The target is a GCN5-related N-acetyltransferase from Burkholderiaceae: MPEPQTITLRSATSHDAELVARLHTLSWQNAYSHILPAAYLSDEAPTEHASRWRRYFDRNEAEWGLVLIAESDGAPIGFVSAERPVDSALGVLLDCLHVLPAYHGSGIGKRMIEAVRAWTRNIGVDKVHLLVLEGNVRAIGFYEHNGWRLAGVETSVIGGAEVAVRTYVIEA

The starting binder is a 115-residue nanobody: EVQLVESGGGLVQAGESLRLSCAASGSIYFIRAWGWYRQPPGKQREGVAAIKRSGKTEYAESVKGRFAISKANAKNTVYLQMNSLRPEDTAVYYCKVLLWDDDYWGQGTQVTVSS

The predicted pose of the binder on its target:
């Protein structure tokens, strides 16, 4: 298990689209192997994540949300993304929070959440929400331990599979 | 790839009802908002109705009280119930979905209301 010497957070640029997509896919493959179809995770998700992050960074930079990359000694180990509100009732969407398994428990997840909360306050918004799949026990425990409150449960379809999705909310 | 398929359009008489559906397929685990837009003959596309993830709805003034937008998250589907249709509602109707950072549009479905 690598021990972090120094973990830094840096802003992503358009040159990071491929990196962010790979981190996103790796995290899903590790976390969702028992929740989402294996064929979807192996055959479709990589292409979908690559396309989505390419499109994201092709937007006008003024329209970007927040994307921060966590690095240990220059090596990427995770990232966080958040999107500006489209619904004032829910506030900022914390879209992705992904940390490589070797760095779970290092505190970097909490640091990234705090960065999102600070950014949310700076743009004048008072709430952050996120979505988590019902079977993601580790993430659910992490969010509830860190003060997130359950705001709803909905059914969604991902990769052709019907899954329950929890919405959690926290004050910025 | 996200794909949107509209259905439910057609030819109806004034005063009748139609229900439009728009099913999103592909890798969709989160939809932030849905919308219905329409393009009347010879006019620009205009907004008709929207529903946010929270359930909040918005309507164009010309359709308030006659149209109702709803969603079925388990099916990644949005609906537009159109009651008391009028000839001026004749248009191609498009659904739009907002995912995390981008809009996706359907191909459109024709609604024609005869007097």
């Amino acid at each position: 298990m690598p021990e972090p010497q120094t973990i830094t957070l840096r802003s992503a640029t358009s040159h990071d689209a491929e990196l962010v997509a790979r981190l996103h896919t790796l995290s899903w493959q590790n976390a969702y192997s028992h929740i989402l179809p294996a064929a979807y995770l192996s055959d479709e998700a990589p292409t979908e994540h690559a396309s989505r992050w390419r499109r994201y960074f092709d937007r006008n930079e003024a329209e970007w949300g927040l994307v921060l990359i966590a690095e240990s000694d220059g090596a990427p180990i995770g990232f966080v993304s958040a999107e500006r509100p489209v619904d004032s009732a829910l506030g900022v969407l914390l879209d992705c929070l992904h940390v490589l398994p070797a760095y779970h428990g290092s505190g970097i997840g909490k640091r990234m959440i705090e960065a999102v909360r600070a950014w949310t306050r700076n743009i004048g918004v008072d709430k952050v929400h996120l979505l988590v799949l019902e079977g993601n026990v580790r993430a659910i425990g992490f969010y509830e331990h860190n003060g997130w409150r359950l705001a709803g449960v909905e059914t969604s379809v991902i990769g052709g599979a019907e899954v329950a999705v929890r919405t959690y909310v926290i004050e910025a | 790839e996200v794909q949107l398929v509209e259905s439910g359009g057609g030819l109806v008489q004034a005063g009748e009802s139609l229900r439009l559906s728009c099913a999103a397929s592909g890798s969709i685990y989160f939809i932030r908002a849905w919308g219905w837009y329409r393009q009347p003959p010879g006019k620009q596309r205009e907004g008709v109705a929207a529903i946010k993830r929270s359930g909040k709805t918005e309507y164009a003034e010309s359709v308030k009280g006659r149209f109702a937008i709803s969603k079925a998250n388990a099916k990644n589907t949005v609906y537009l119930q159109m009651n008391s249709l009028r000839p001026e509602d004749t248009a191609v109707y498009y659904c739009k979905v907002l995912l995390w950072d981008d809009d996706y549009w359907g191909q459109g479905t024709q609604v024609t209301v005869s007097s």

The site combines a hydrophobic strand surface (Leu93, Leu131), a loop carrying Val86 and Asp87, and a basic stretch (Arg52, Arg55, Arg59), with the acidic Glu48, Asp95 and Glu154 also within reach. The nanobody meets it with all three binding loops, CDR1 to CDR3, and some framework. Numbering runs sequentially along each chain and follows no antibody scheme.

Every structure and binding outcome here is a prediction, with no measurement behind it. Each mutant is built from, and compared with, the best design so far, called the template.

## Mutant 1: positions 29 and 30

Is predicted binding up, down or flat after changing tyrosine 29 to aspartate and phenylalanine 30 to tyrosine? Down, and sharply.

In the template's CDR1, Tyr29 rests against the target's Trp28 and Ile158, and Phe30 against its Leu93 and Leu131. The mutant cannot be placed reliably on the target, so its contacts are unknown. A charge and a hydroxyl plausibly suit these greasy surfaces poorly, though either change could dominate.

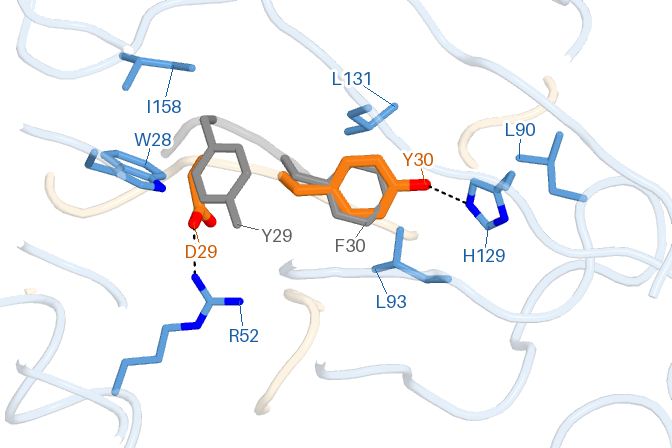
Binder tyrosine 29 to aspartate and phenylalanine 30 to tyrosine are shown near target Trp28 and Leu131, with old side chains gray, new ones orange and target residues blue. These views use one predicted model apiece and draw its polar contacts as dashes; the description keeps to bonds found in a majority of the models.

## Mutant 2: positions 27 and 32

Is the nanobody expected to bind worse than the template after changing serine 27 to leucine and arginine 32 to isoleucine? Yes, far worse.

In CDR1, Ser27 hydrogen-bonds to target Glu48, while Arg32 bonds to the backbone of target Arg84 and lies along Val86 and Leu93. Neither new side chain can form hydrogen bonds, a possible cause, but no dependable model of the complex emerges to check it.

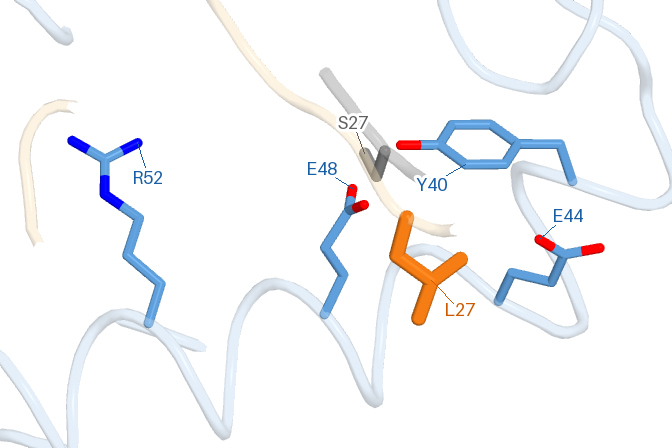
Binder serine 27 to leucine is shown with target Tyr40 and Glu48.

## Mutant 3: positions 27 and 104

Briefly, what does changing serine 27 to threonine and tyrosine 104 to leucine do to predicted binding? It impairs it.

Threonine keeps a hydroxyl that could reach target Glu48 but adds a methyl branch. Binder Tyr104, in CDR3, only grazes target Arg55. With the mutant's placement uncertain, these contacts do not explain the loss.

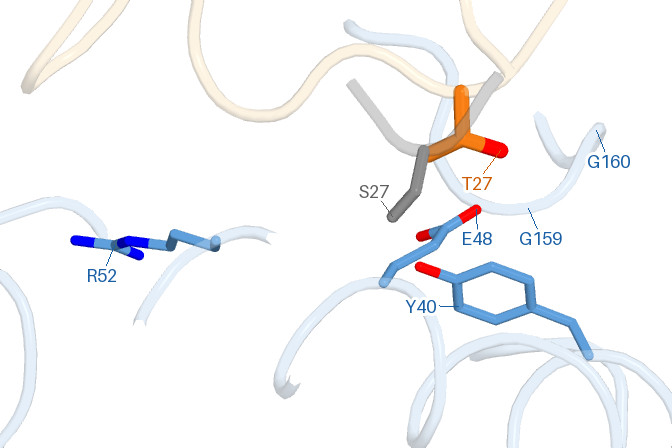
Binder serine 27 to threonine appears beside target Tyr40 and Glu48.

## Mutant 4: positions 30 and 53

Does changing phenylalanine 30 to serine and arginine 53 to isoleucine strengthen modelled binding? No, it gets much weaker.

Binder Phe30 and CDR2's Arg53 both cover target Leu131, and Arg53 forms a salt bridge with target Glu154. The new contacts are unresolved, but shortening both side chains probably leaves this hydrophobic patch poorly covered.

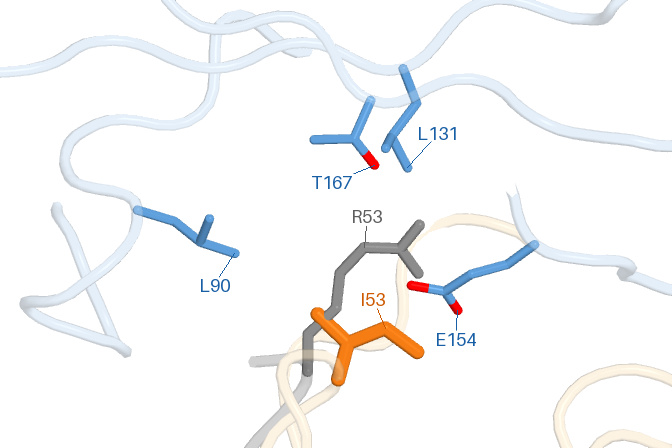
Binder arginine 53 to isoleucine is overlaid on the template's pose near target Leu131 and Glu154.

## Mutant 5: positions 32 and 101

For predicted binding, is changing arginine 32 to aspartate and aspartate 101 to tryptophan an upgrade or a downgrade? A downgrade.

CDR3's Asp101 pairs with target Arg59 and touches Tyr56, and tryptophan cannot keep that salt bridge. Aspartate at binder position 32 cannot donate arginine's hydrogen bond to the target backbone. Either loss could matter, though the mutant's bound arrangement is unclear.

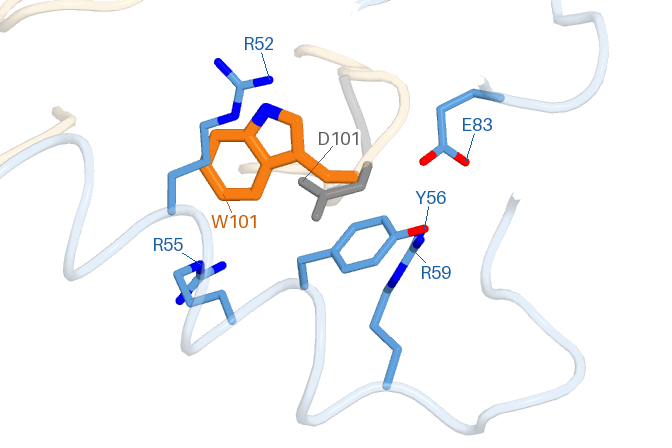
Binder aspartate 101 to tryptophan is drawn with target Tyr56, Arg59 and Glu83.

## Mutant 6: positions 54 and 102

Is complex formation predicted to be favoured or disfavoured by changing serine 54 to glutamate and aspartate 102 to serine? Strongly disfavoured.

CDR2's Ser54 hydrogen-bonds to target Asp87, and CDR3's Asp102 pairs with target Arg55. No trustworthy structure results, but the charges suggest a reason: one change puts an acid beside an acid, and the other withdraws an acid from a base.

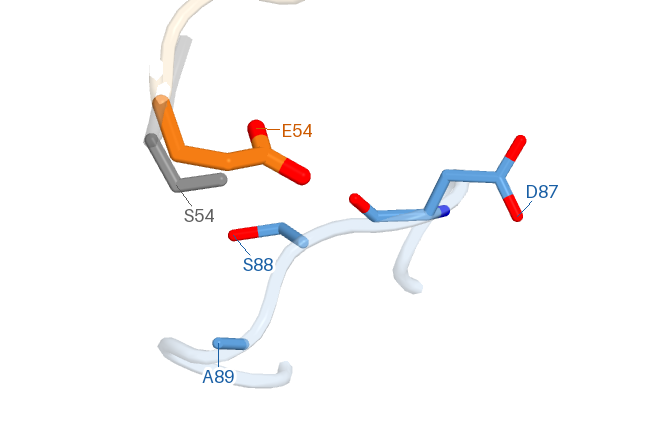
Binder serine 54 to glutamate is shown beside target Asp87 and Ser88.

## Mutant 7: position 53

Does computed binding go up, go down or stay flat on changing arginine 53 to serine? It goes far down.

This lone change shows that binder position 53 matters in itself. Serine is presumably too short either to cover target Leu131 or to reach Glu154. Without a settled pose, the value of arginine's bulk cannot be separated from that of its charge.

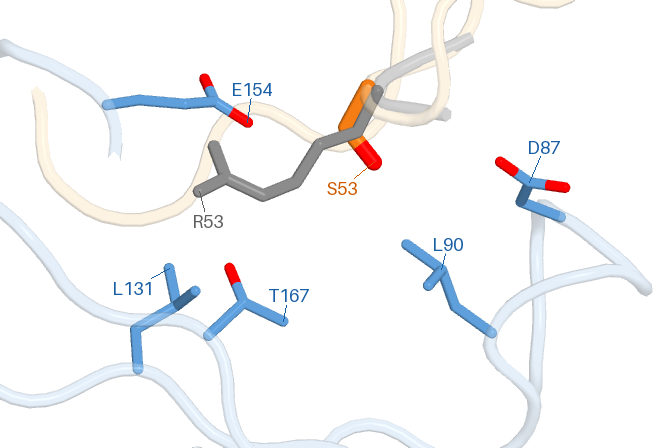
Binder arginine 53 to serine is overlaid on the template's pose near target Leu131 and Glu154.

## Mutant 8: positions 53 and 104

Is the nanobody a worse predicted binder after changing arginine 53 to tyrosine and tyrosine 104 to phenylalanine? Yes, by a wide margin.

Binder Tyr53 offers bulk but gives up the salt bridge to target Glu154, while position 104, at the fringe by target Arg55, loses a hydroxyl. Bulk at 53 apparently guarantees nothing, although the paired changes and an uncertain placement leave the cause open.

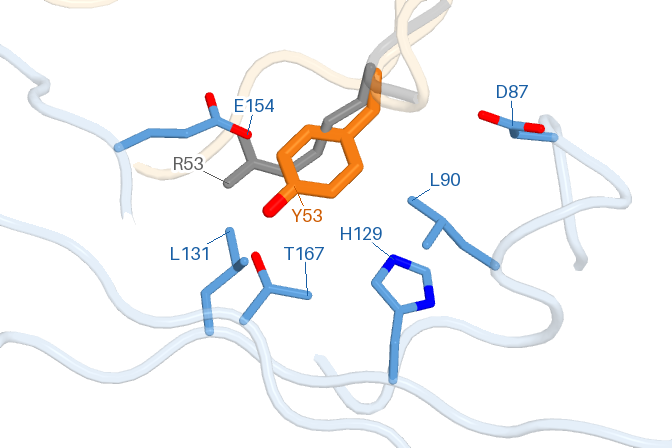
Binder arginine 53 to tyrosine is laid onto the template's pose beside target Leu90, Leu131 and Glu154.

## Mutant 9: positions 30 and 54

In short, how does changing phenylalanine 30 to leucine and serine 54 to tyrosine affect modelled binding? It impairs it.

Leucine keeps binder position 30 hydrophobic, as target Leu93 and Leu131 would seem to require. Tyrosine puts a large ring where the small Ser54 bonds to target Asp87. Crowding there is plausible, but the new geometry is too doubtful to confirm it.

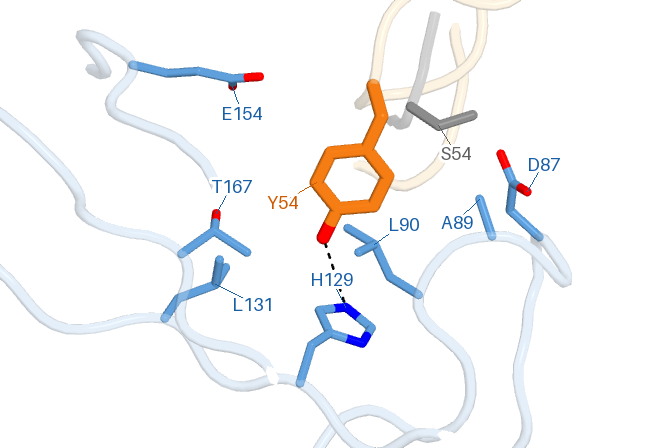
Binder serine 54 to tyrosine appears with target Asp87, Ala89 and Leu90.

## Mutant 10: positions 32 and 54

Does changing arginine 32 to leucine and serine 54 to tyrosine strengthen predicted binding? No, it weakens greatly.

Leucine might still touch target Val86 and Leu93, but it cannot bond to the Arg84 backbone, and tyrosine may again disturb the contact with target Asp87. Both are inferences, since no reliable complex is obtained. The starting nanobody is still the template.

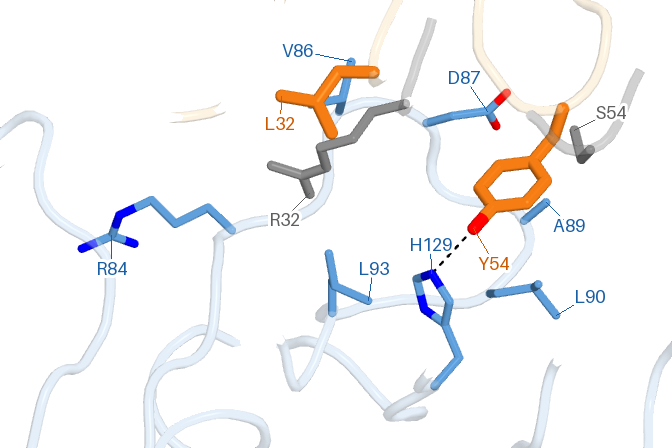
Binder arginine 32 to leucine and serine 54 to tyrosine are shown with target Arg84, Val86 and Asp87.

## Mutant 11: positions 102 and 104

Is changing aspartate 102 to glutamate and tyrosine 104 to tryptophan an upgrade or a downgrade for computed binding? An upgrade.

Binder Glu102 keeps the salt bridge with target Arg55 and now also lies against that side chain. Trp104 leans on the same arginine, which tyrosine only brushed, and binder Asp101 gains contact with target Glu83. Longer reach and a broader ring probably enclose Arg55 better. Both changes enter the template, their separate contributions unknown.

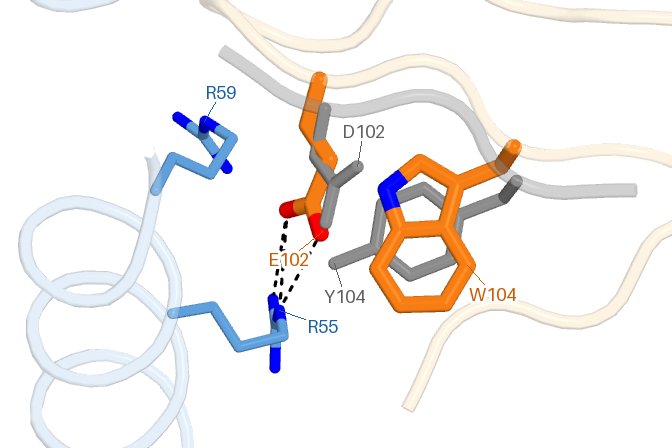
Binder aspartate 102 to glutamate and tyrosine 104 to tryptophan are drawn with target Arg55 and Arg59.

## Mutant 12: position 30

Is the modelled complex favoured or disfavoured by changing phenylalanine 30 to leucine? Neither, as it fares about the same.

In the current template, Phe30 touches target Leu131, Leu133, Ile158 and Val165. Leucine keeps all but Leu133, suggesting that this pocket needs hydrophobic bulk more than an aromatic ring. That also casts suspicion on Tyr54 in mutant 9, although the template differed. Phe30 stays.

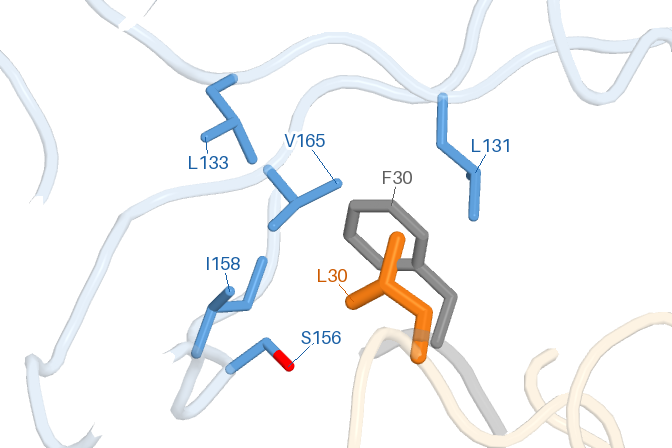
Binder phenylalanine 30 to leucine is shown among target Leu131, Leu133, Ile158 and Val165.

## Mutant 13: positions 56 and 100

Is predicted binding up, down or flat after changing lysine 56 to arginine and tryptophan 100 to arginine? Up.

CDR2's Lys56 hardly reaches target Asp87 and Ser88, whereas arginine makes a salt bridge with the first and a hydrogen bond with the second. In CDR3, Arg100 keeps tryptophan's contacts with target Arg52 and Asp95 and adds a salt bridge to Asp95. Its charge sits close to target Arg52, but binder Asp101 now pairs with that residue, perhaps easing the repulsion. Binder Trp104 loses its packing against target Arg55. Both changes are carried forward, and either could account for the gain.

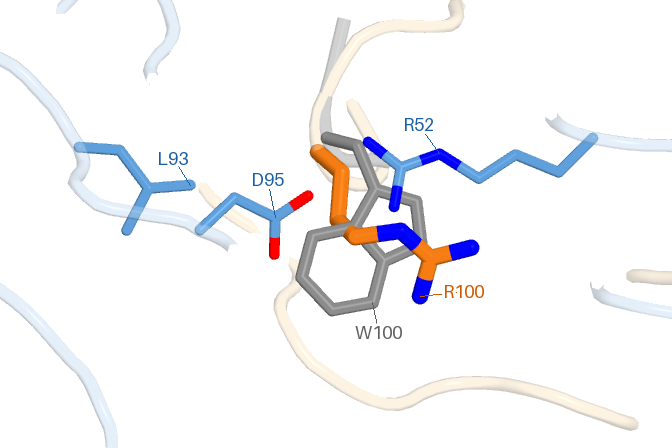
Binder tryptophan 100 to arginine appears with target Arg52, Leu93 and Asp95.

## Mutant 14: positions 53 and 98

Is the nanobody expected to bind worse after changing arginine 53 to phenylalanine and leucine 98 to isoleucine? No, it is predicted to bind better.

Binder Phe53 gives up the salt bridge and lies against target Leu131, Glu154 and Val165. CDR3's Ile98 touches target Val86 as leucine did. Framework Asn73 gains a bond to the backbone of target Thr155, while binder Ser27 and Ser54 lose hydrogen bonds.

A charge at 53 is thus dispensable here, perhaps because the ring covers the strand surface well. The contrast with tyrosine in mutant 8 could reflect its hydroxyl, its partner change or the older template. Both changes are kept.

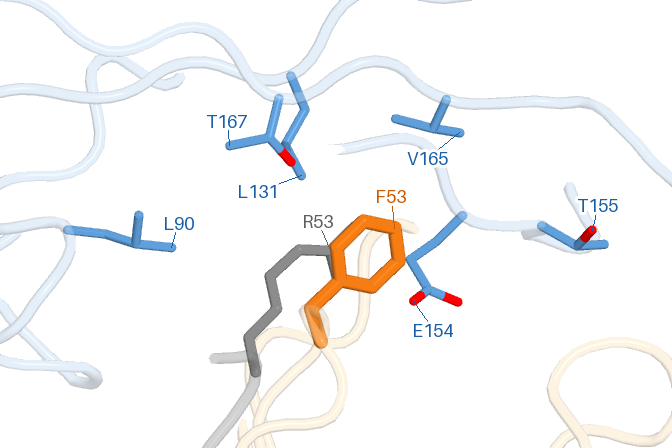
Binder arginine 53 to phenylalanine is drawn with target Leu131, Glu154 and Val165.

## Mutant 15: position 52

Briefly, what does changing lysine 52 to tyrosine do to computed binding? It improves it.

The binder's Lys52, in CDR2, hydrogen-bonds to the backbone of target Val86 and touches Asp87. Tyrosine drops that bond but rests against both residues. Broader contact with this loop seems to outweigh the lost bond, and Tyr52 joins the template.

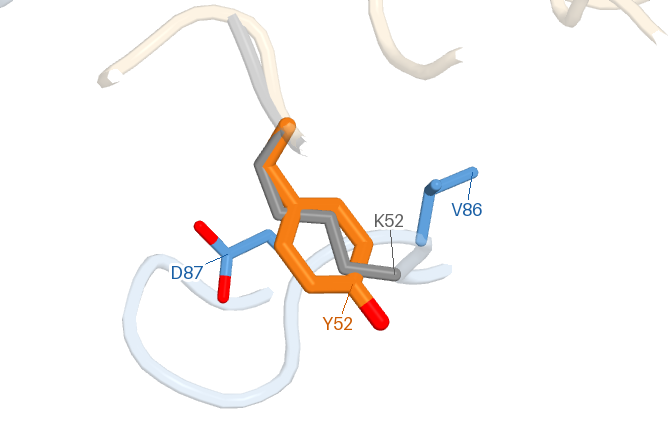
Binder lysine 52 to tyrosine is shown beside target Val86 and Asp87.

## Mutant 16: positions 29 and 100

Does changing tyrosine 29 to phenylalanine and arginine 100 to tryptophan strengthen modelled binding? No, it becomes far weaker.

Binder Phe29 still meets target Trp28 and Ile158, and Trp100 still meets target Arg52 and Asp95. Nearby, however, salt bridges vanish between binder Asp101 and target Arg52, and between binder Glu102 and target Arg59. Arg100 may help organise this charged network, though the missing hydroxyl at 29 could also count. Neither change is kept.

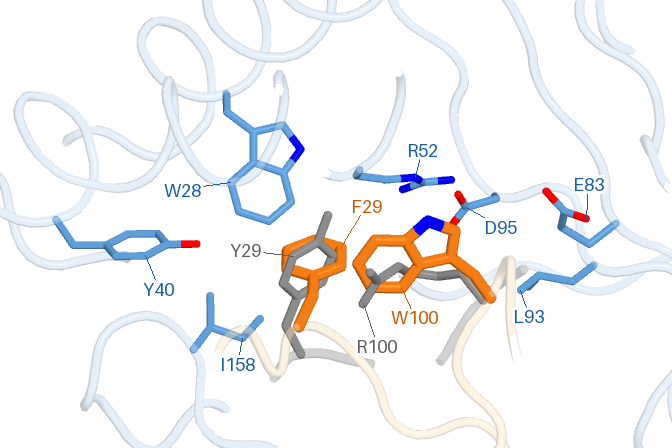
Binder tyrosine 29 to phenylalanine and arginine 100 to tryptophan appear with target Trp28, Arg52, Asp95 and Ile158.

## Mutant 17: positions 30 and 53

For predicted binding, is changing phenylalanine 30 to glycine and phenylalanine 53 to serine an upgrade or a downgrade? A downgrade.

The template's rings share the target surface around Leu131 and Val165. Binder Gly30 only skims target Leu131, Ser53 scarcely reaches target Leu90 and Glu154, and binder Asn73 lets go of target Thr155. Contacts regained by binder Ser54 and Trp104 apparently cannot make up for the uncovered patch. The template stands.

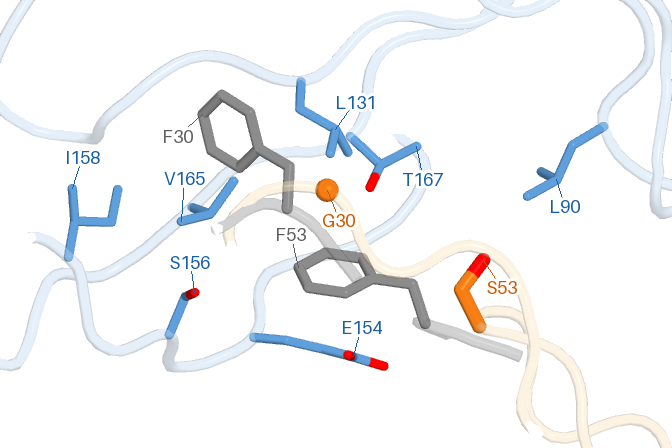
Binder phenylalanine 30 to glycine and phenylalanine 53 to serine are shown with target Leu131, Glu154 and Val165.

## The resulting design

Mutant 15 is the best overall and is predicted to bind far better than the start. It carries Tyr52, Phe53, Arg56, Ile98, Arg100, Glu102 and Trp104: EVQLVESGGGLVQAGESLRLSCAASGSIYFIRAWGWYRQPPGKQREGVAAIYFSGRTEYAESVKGRFAISKANAKNTVYLQMNSLRPEDTAVYYCKVILRDEDWWGQGTQVTVSS

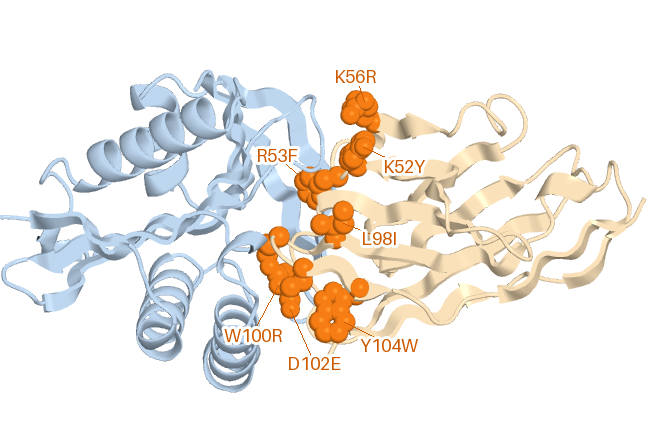
The final complex shows the target in pale blue and the binder in pale orange, with side chains that differ from the start as orange spheres.

The predictions favour a binder that covers the target's patch around Leu131 with large hydrophobic side chains: phenylalanine or leucine at 30, and phenylalanine at 53. Beside them, binder Tyr29 meets target Trp28 and Ile158. Against the target loop from Arg84 to Asp87, they favour Arg32, Tyr52, a small Ser54 and Arg56. In CDR3, they favour Arg100 near target Asp95, and acids at 101 and 102 facing target Arg52, Arg55 and Arg59. Ile98 and Trp104 are never tested alone, so their value is uncertain.

The predictions argue most directly against shrinking binder position 53 to serine. From paired changes, they also discourage tiny or polar residues at 30, acidic or bulky ones at 54, removing the CDR3 acids, and replacing Ser27, Tyr29 or Arg32.